User: What chemical problem does this site on a barrier-to-autointegration factor-like protein from Bilateria pose for a 90-residue minibinder?

Target: MKQNIFKRCIAYNIHKSVNSTSKKYIIFINESMAFKPVTAIPGVGPVYGRRLAEKGFSLAPQVYGKYLQKNEAEFKLWFQEICGASAKTQIDCCRAFHEWSDNFL

Starting binder: NEEEEGVSREELLRALEEAVARLRRLIKAVRNAKSPDEITQIIPGLVQVLSALREILRLSPDDPEITRRALAQISRVRRVILRIVRERQQ

Predicted complex (target, then binder):
């Protein structure tokens, strides 16, 4: 029971969110992103991740730096230009960074 | 249960001092930055310092001095990030 405190926190958070929220999203917003690869970002798979890494963005906090430096519209355009991110991925990423900021800052 | 897995208080205090020193250098780098690209390059360091401070806090839940100091430094990281966000509009 006491060794399952992390699992209970995960289950509790899933219970509070709508059931459509992905496991990847829940993990991202609840863990430090220091040293995480860009593929840890919700919506960023191997294809987008490779394109980001080719442009010097191999770590999640590097993309987060762009999110912080640009307003939301500018970030979404940059994200599309740099790796071809779909509109859904753009929205999911911004949402994840916003929630991460609320949890960690 | 587990044999000697933790970090000593002395090691946590040294880690806290290192985090403070790194944060001071990062704040100076933000103030001296001449472009958004330079700011973007500093963000991973800020996130790393934040992670270290939060880990120090987790490892010393019953130490009021370490707790107070770590929380103060986390607040500094937060203020630096808020400043970065405000200054992008200039």
């Amino acid at each position: 029971m006491k060794q399952n405190i992390f699992k209970r926190c995960i289950a509790y958070n899933i219970h509070k969110s709508v059931n459509s929220t992905s496991k990847k999203y829940i993990i991202f917003i609840n863990e430090s992103m220091a040293f995480k690869p860009v593929t840890a970002i919700p919506g960023v798979g191997p294809v987008y991740g490779r394109r980001l890494a080719e442009k010097g963005f191999s770590l999640a906090p590097q993309v987060y730096g762009k999110y912080l430096q640009k307003n939301e519209a500018e970030f979404k355009l940059w994200f599309q230009e740099i790796c071809g991110a779909s509109a859904k991925t753009q929205i999911d990423c911004c949402r994840a960074f916003h929630e991460w900021s609320d949890n960690f800052l | 249960n587990e044999e000697e897995e933790g970090v000593s208080r002395e090691e946590l205090l040294r880690a806290l001092e290192e985090a403070v020193a790194r944060l001071r250098r990062l704040i100076k780098a933000v103030r001296n930055a001449k472009s958004p690209d330079e700011i973007t390059q500093i963000i991973p360091g800020l996130v790393q310092v934040l992670s270290a401070l939060r880990e120090i806090l987790r490892l010393s839940p019953d130490d009021p001095e370490i707790t107070r100091r770590a929380l103060a430094q986390i607040s500094r990281v937060r203020r630096v990030i808020l400043r970065i966000v405000r200054e992008r509009q200039q």

Reply: The binder must cover nonpolar patches while satisfying the polar groups around them. Its second helix crosses the target's Pro61, Tyr64, Gly65, Trp100 and Phe104, flanked by Ser32, Lys66 and Gln69. Its third helix meets the target's Leu68 and Leu105. All structures and binding effects here come from computation, not measurement.

User: What consequence does L50Y have for binding?

Reply: Predicted binding becomes much weaker. The binder's Leu50 rests against the target's Phe104. Tyrosine keeps that contact, hydrogen-bonds to the Phe104 backbone and reaches Leu105, but the binder's Val47 loses the target's Met33. The ring may disturb the neighboring fit.

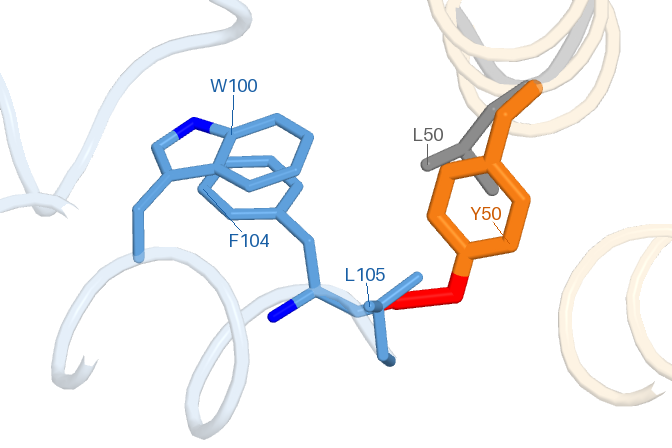
L50Y near the target's Trp100, Phe104 and Leu105, with the old side chain gray, the new one orange and target residues blue. Dashes in these pictures mark polar contacts in a single prediction; the text goes by what most predictions agree on, which may be fewer bonds.

User: How does the candidate with T67Q and I74V fare?

Reply: It is predicted to fare better and becomes the parent, the design that further mutations build on. Neither third-helix position touches the target steadily, before or after, so contacts do not explain the gain.

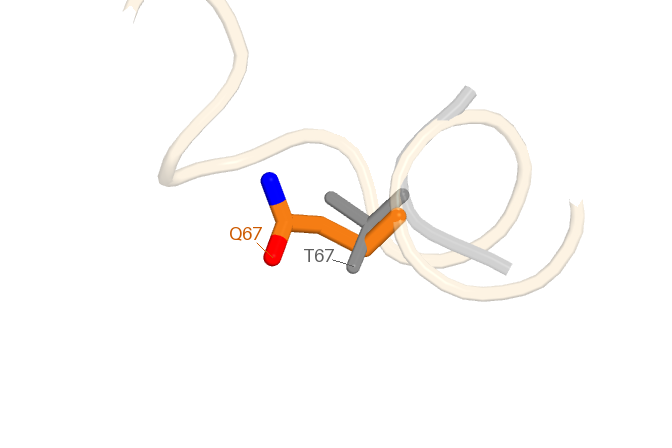
T67Q, with no target residue close enough to be drawn.

User: Do I43K and Q89F weaken the interaction?

Reply: Yes, the prediction worsens sharply, with no reliable binding pose. The binder's Ile43 lies against the target's Gly65 and Leu68, while its Gln89 has no lasting contact. A charge on that nonpolar patch is the likelier problem, though the mutations are not separated.

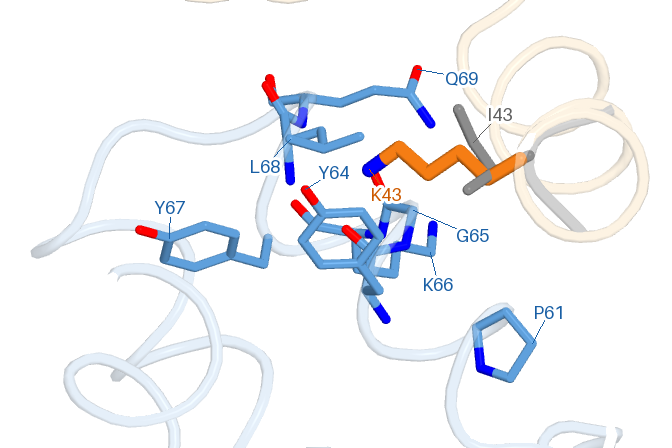
I43K laid onto the parent's pose, near the target's Tyr64, Gly65 and Leu68.

User: What do T40Y and R88V do to binding?

Reply: Predicted binding becomes much weaker, and the binder cannot be placed with confidence. In the parent, Thr40 touches the target's Lys66, and Arg88 its Gln69 and Lys70. Added bulk at one position or lost reach at the other could be responsible.

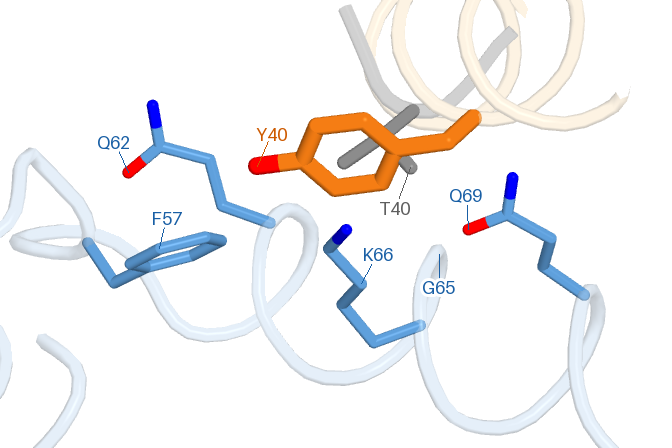
T40Y near the target's Gln62, Gly65, Lys66 and Gln69.

User: How does P44L compare with the parent?

Reply: It fares better in the prediction and is carried forward. The binder's Pro44 touches the target's Pro61 and Gln62, whereas leucine covers Pro61 and Leu59. The binder's Thr40 also shifts from the target's Lys66 to Gln62. Leucine probably buries more nonpolar surface, and it generally suits a helix better than proline.

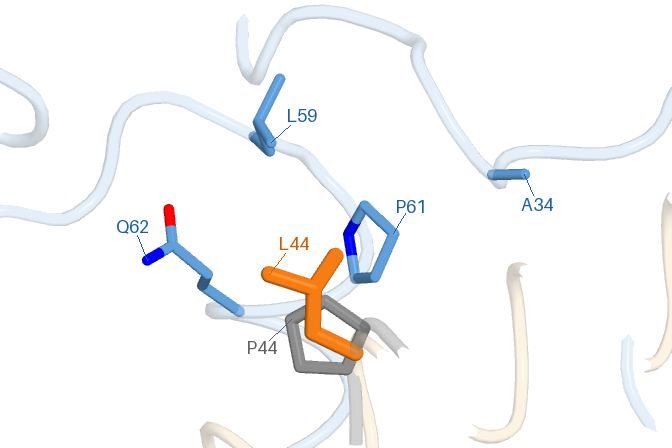
P44L near the target's Leu59, Pro61 and Gln62.

User: Does S51V weaken the interaction?

Reply: Yes, it is predicted to weaken it greatly, leaving no dependable pose. The binder's Ser51 hydrogen-bonds to the target's Ser32. Valine removes the hydroxyl and adds a branched group, which may crowd this loop.

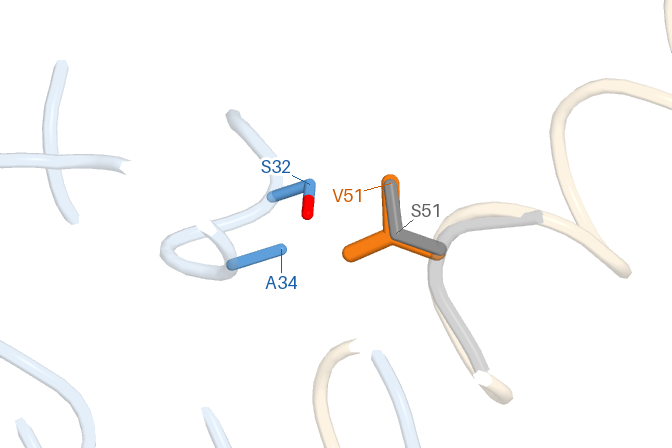
S51V laid onto the parent's pose, near the target's Ser32 and Ala34.

User: What follows from L50F with R54D?

Reply: Computed binding becomes much weaker. Both original residues touch the target's Phe104. Phenylalanine still does, but the short aspartate loses steady contact, and the binder's Ile81 leaves the target's Leu68. Either mutation could be at fault.

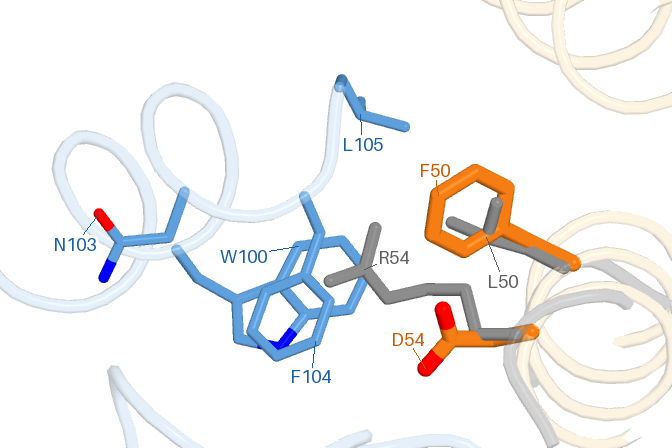
L50F and R54D near the target's Trp100, Phe104 and Leu105.

User: How does the pairing of I43L and R54W fare?

Reply: It is predicted to fare far worse. Leucine keeps the target's Gly65 and Leu68 and adds Gln69, but tryptophan only grazes Phe104. The binder's Val47 loses the target's Met33, and its Ile81 loses Leu68, suggesting that the new shapes unsettle both helices.

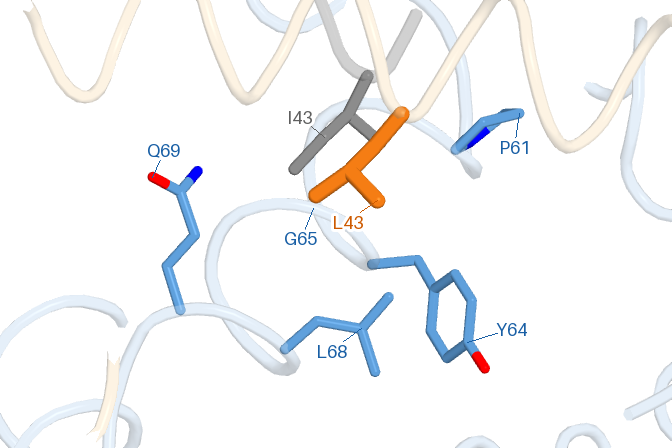
I43L near the target's Gly65, Leu68 and Gln69.

User: Do L50F and R54M weaken the interaction?

Reply: Yes, greatly, according to the prediction. Phenylalanine stays on the target's Phe104, but methionine gives up arginine's contact there. The binder's Arg78 gains a hydrogen bond to the Phe104 backbone, while Val47 and Ile81 lose the target's Trp100 and Leu68, respectively. Again, a ring at position 50 accompanies losses nearby.

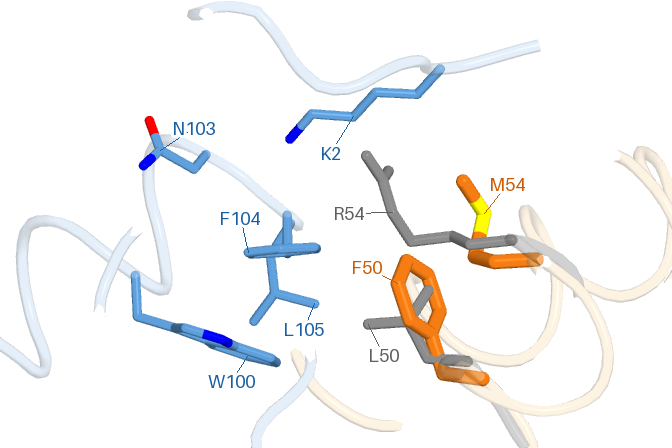
L50F and R54M near the target's Trp100, Phe104 and Leu105.

User: What consequence do S51G and R54Y have?

Reply: Predicted binding is about unchanged, so the parent stays. Glycine gives up the hydrogen bond to the target's Ser32, while tyrosine lies against Phe104 and bonds to its backbone. These might offset each other, or serine's bond may matter little.

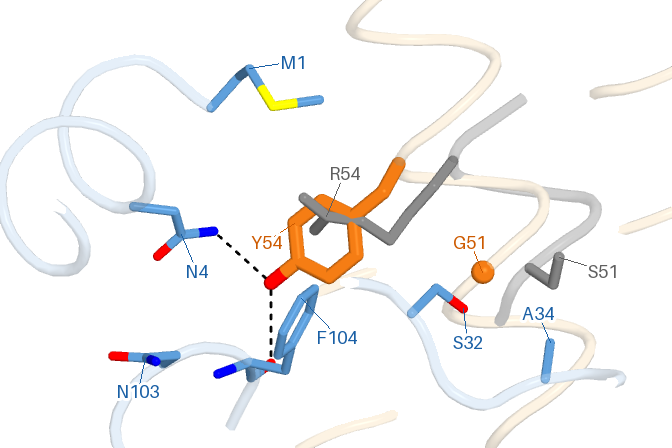
S51G and R54Y near the target's Ser32, Ala34 and Phe104.

User: How does T40D with L44F fare against the parent?

Reply: It fares far worse in the prediction. Aspartate keeps threonine's hydrogen bond to the target's Gln69 and forms a salt bridge with Lys66, but the binder's Asp37 loses its own bridge to that lysine. Phenylalanine adds the target's Gln62 to leucine's contacts, while the binder's Val47 loses Trp100. Competition for the lysine or the ring's bulk may be the cost.

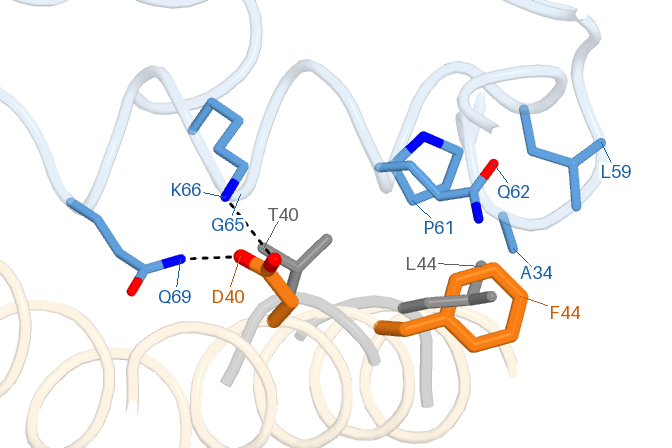
T40D and L44F near the target's Leu59, Pro61, Lys66 and Gln69.

User: Do I39R and V47D weaken the interaction?

Reply: Yes, predicted binding falls steeply, and no convincing pose emerges. The binder's Ile39 touches the target's Gln69, and Val47 nestles among its Met33, Ala34, Pro61, Tyr64 and Trp100. Burying a carboxylate there should be costly, though arginine may contribute.

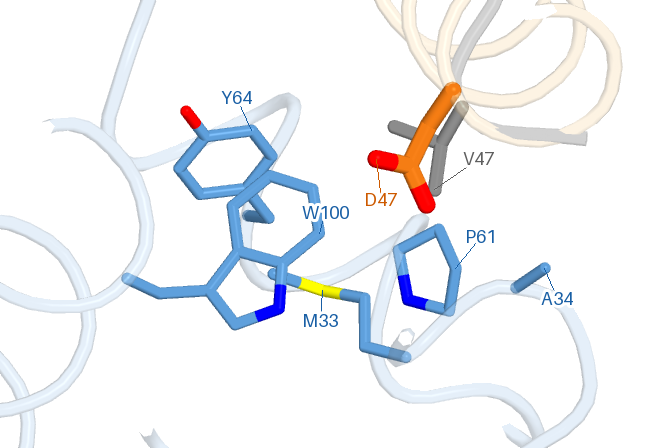
V47D laid onto the parent's pose, among the target's Met33, Ala34, Pro61, Tyr64 and Trp100.

User: What do I43R and R78L do to binding?

Reply: Computed binding becomes much weaker, with no trustworthy pose. A long, charged side chain again replaces Ile43 over the target's Gly65 and Leu68. Leucine also cannot make the hydrogen bond that the binder's Arg78 offers the target's Leu105 backbone. Both could hurt.

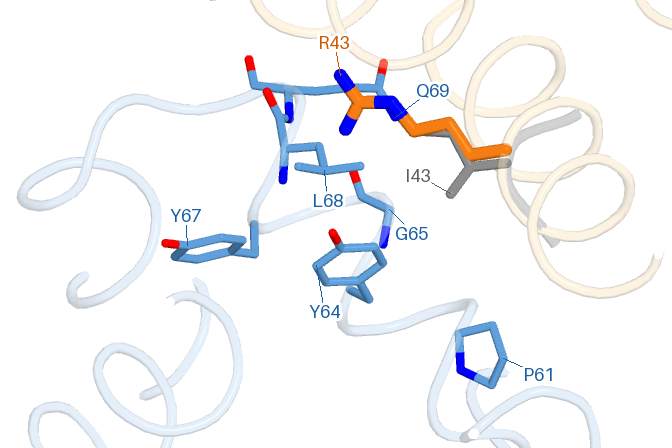
I43R laid onto the parent's pose, near the target's Tyr64, Gly65 and Leu68.

User: How does the candidate with P36S and I43V fare?

Reply: It is predicted to fare better and becomes the parent. Serine keeps proline's backbone hydrogen bond to the target's Gln69 and adds side-chain bonds to Lys66 and Gln69. Valine retains the target's Gly65 and Leu68 and gains Tyr64, perhaps because a smaller group lets the helix sit closer. Neither mutation can claim the credit alone.

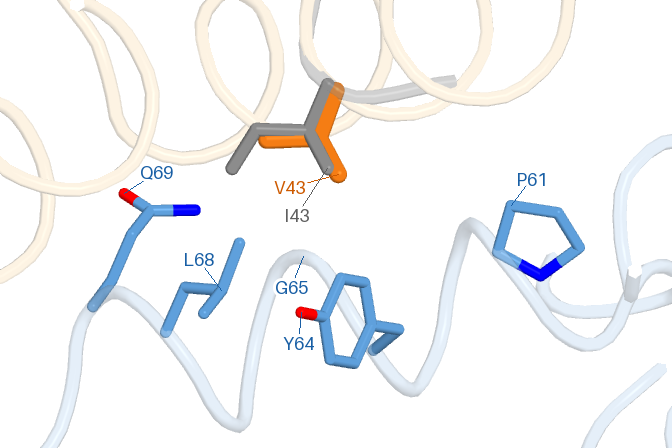
I43V near the target's Tyr64, Gly65 and Leu68.

User: Do N32R and S51G weaken the interaction?

Reply: No, the predicted interaction is essentially unaffected, and the parent stays. The binder's position 32 has no steady contact either way. Glycine again drops the bond to the target's Ser32, while the binder's Gln48 gains one to the target's Ala34 backbone. Since glycine is tolerated and valine is not, small size seems more important than the hydroxyl.

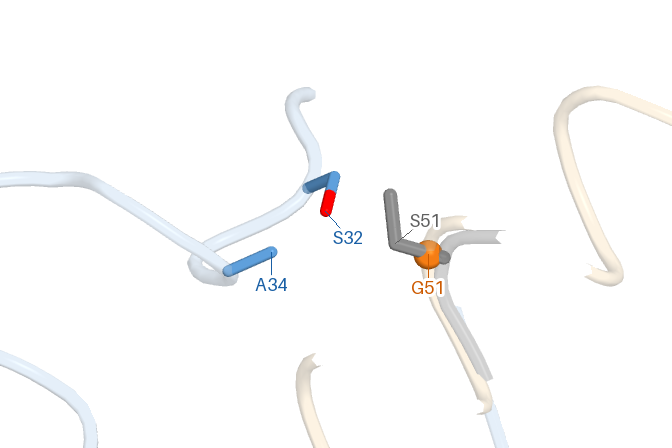
S51G near the target's Ser32 and Ala34.

User: What consequence do L50V and L71K have?

Reply: Predicted binding barely changes, so neither is kept. Valine touches the target's Leu105 instead of Phe104, which the binder's Arg54 now leans against. The binder's position 71 stays out of contact. A smaller aliphatic residue appears acceptable at position 50.

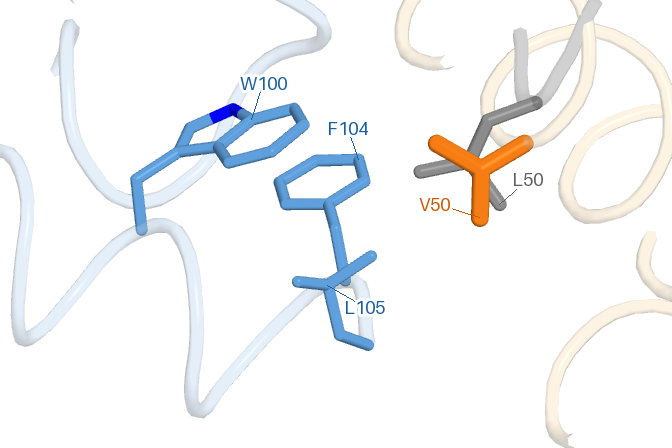
L50V near the target's Trp100, Phe104 and Leu105.

User: How do R54Y and R78K fare together?

Reply: They fare about equally with the parent in the prediction and are not adopted. Tyrosine preserves Arg54's hydrogen bond to the target's Phe104 backbone and adds packing there, as the binder's Leu50 loses that contact. Lysine still touches the target's Leu105 but lacks Arg78's backbone bond. Gains and losses may cancel.

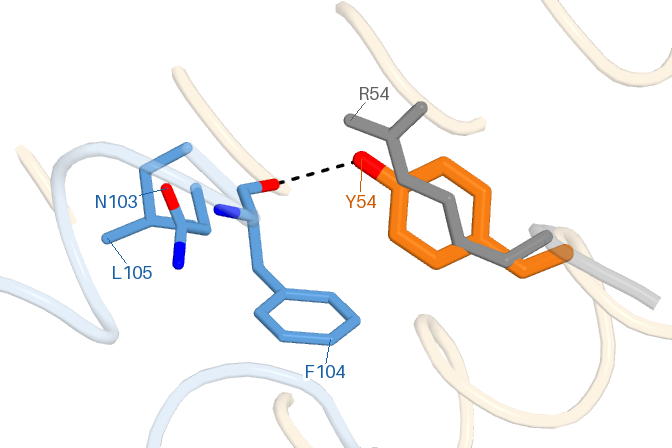
R54Y near the target's Asn103, Phe104 and Leu105.

User: Does R54Y with L71K weaken the interaction?

Reply: No, the computed interaction is much the same, and the parent stands. Tyrosine again takes over the backbone bond and lies against the target's Phe104, while Lys71 makes no steady contact. Tyrosine looks like a substitute for arginine without a clear advantage.

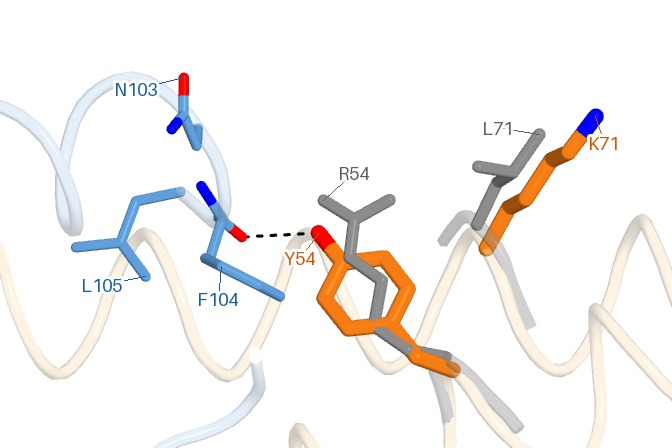
R54Y and L71K, with the target's Asn103, Phe104 and Leu105.

User: What does L50Y do to binding in this parent?

Reply: Predicted binding becomes weaker. Tyrosine again adds the target's Leu105 and a bond to the Phe104 backbone, but the binder's Arg54 loses its bond there. The binder's Val43 and Val47 also lose the target's Tyr64 and Trp100, respectively. The ring seems to gain its contacts at the expense of central packing.

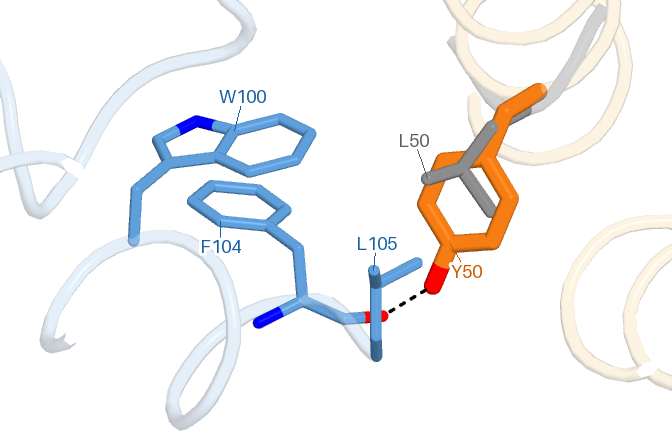
L50Y near the target's Trp100, Phe104 and Leu105.

User: Which design comes out best?

Reply: The one carrying P36S, I43V, P44L, T67Q and I74V. It is predicted to bind far better than the start, with a confidently modelled interface.

Final binder: NEEEEGVSREELLRALEEAVARLRRLIKAVRNAKSSDEITQIVLGLVQVLSALREILRLSPDDPEIQRRALAQVSRVRRVILRIVRERQQ

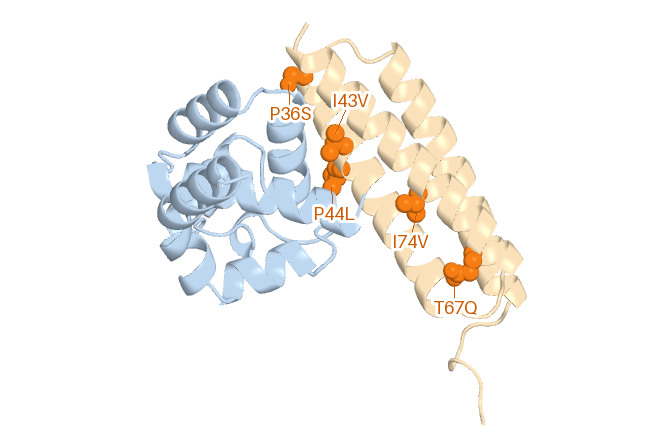
The final complex, with the target pale blue, the binder pale orange and side chains that differ from the start as orange spheres.

User: What does this target want from a binder?

Reply: The predictions favor a compact aliphatic center on the binder's second helix. Val43 covers the target's Tyr64, Gly65 and Leu68, Leu44 covers Leu59 and Pro61, and Val47 fills the hollow by Met33 and Trp100. The binder's position 50 suits leucine or valine, near the target's Phe104 and Leu105. From the third helix, Ile81 and Val85 cover the target's Leu68.

Around that center, they favor polar partners: the binder's Ser36, Asp37 and Thr40 for the target's Lys66 and Gln69, arginine or tyrosine at position 54 for the Phe104 backbone, and arginine or lysine at 78 beside Leu105. Position 51 does best kept small, as serine or glycine.

They disfavor tyrosine at binder position 50 and valine at 51. Charges at 43 or 47, and aromatic rings at 40 or 44, also look risky, as does phenylalanine at 50, though these appear only in paired mutations. An added hydrogen bond or salt bridge seems worth little if the central packing suffers.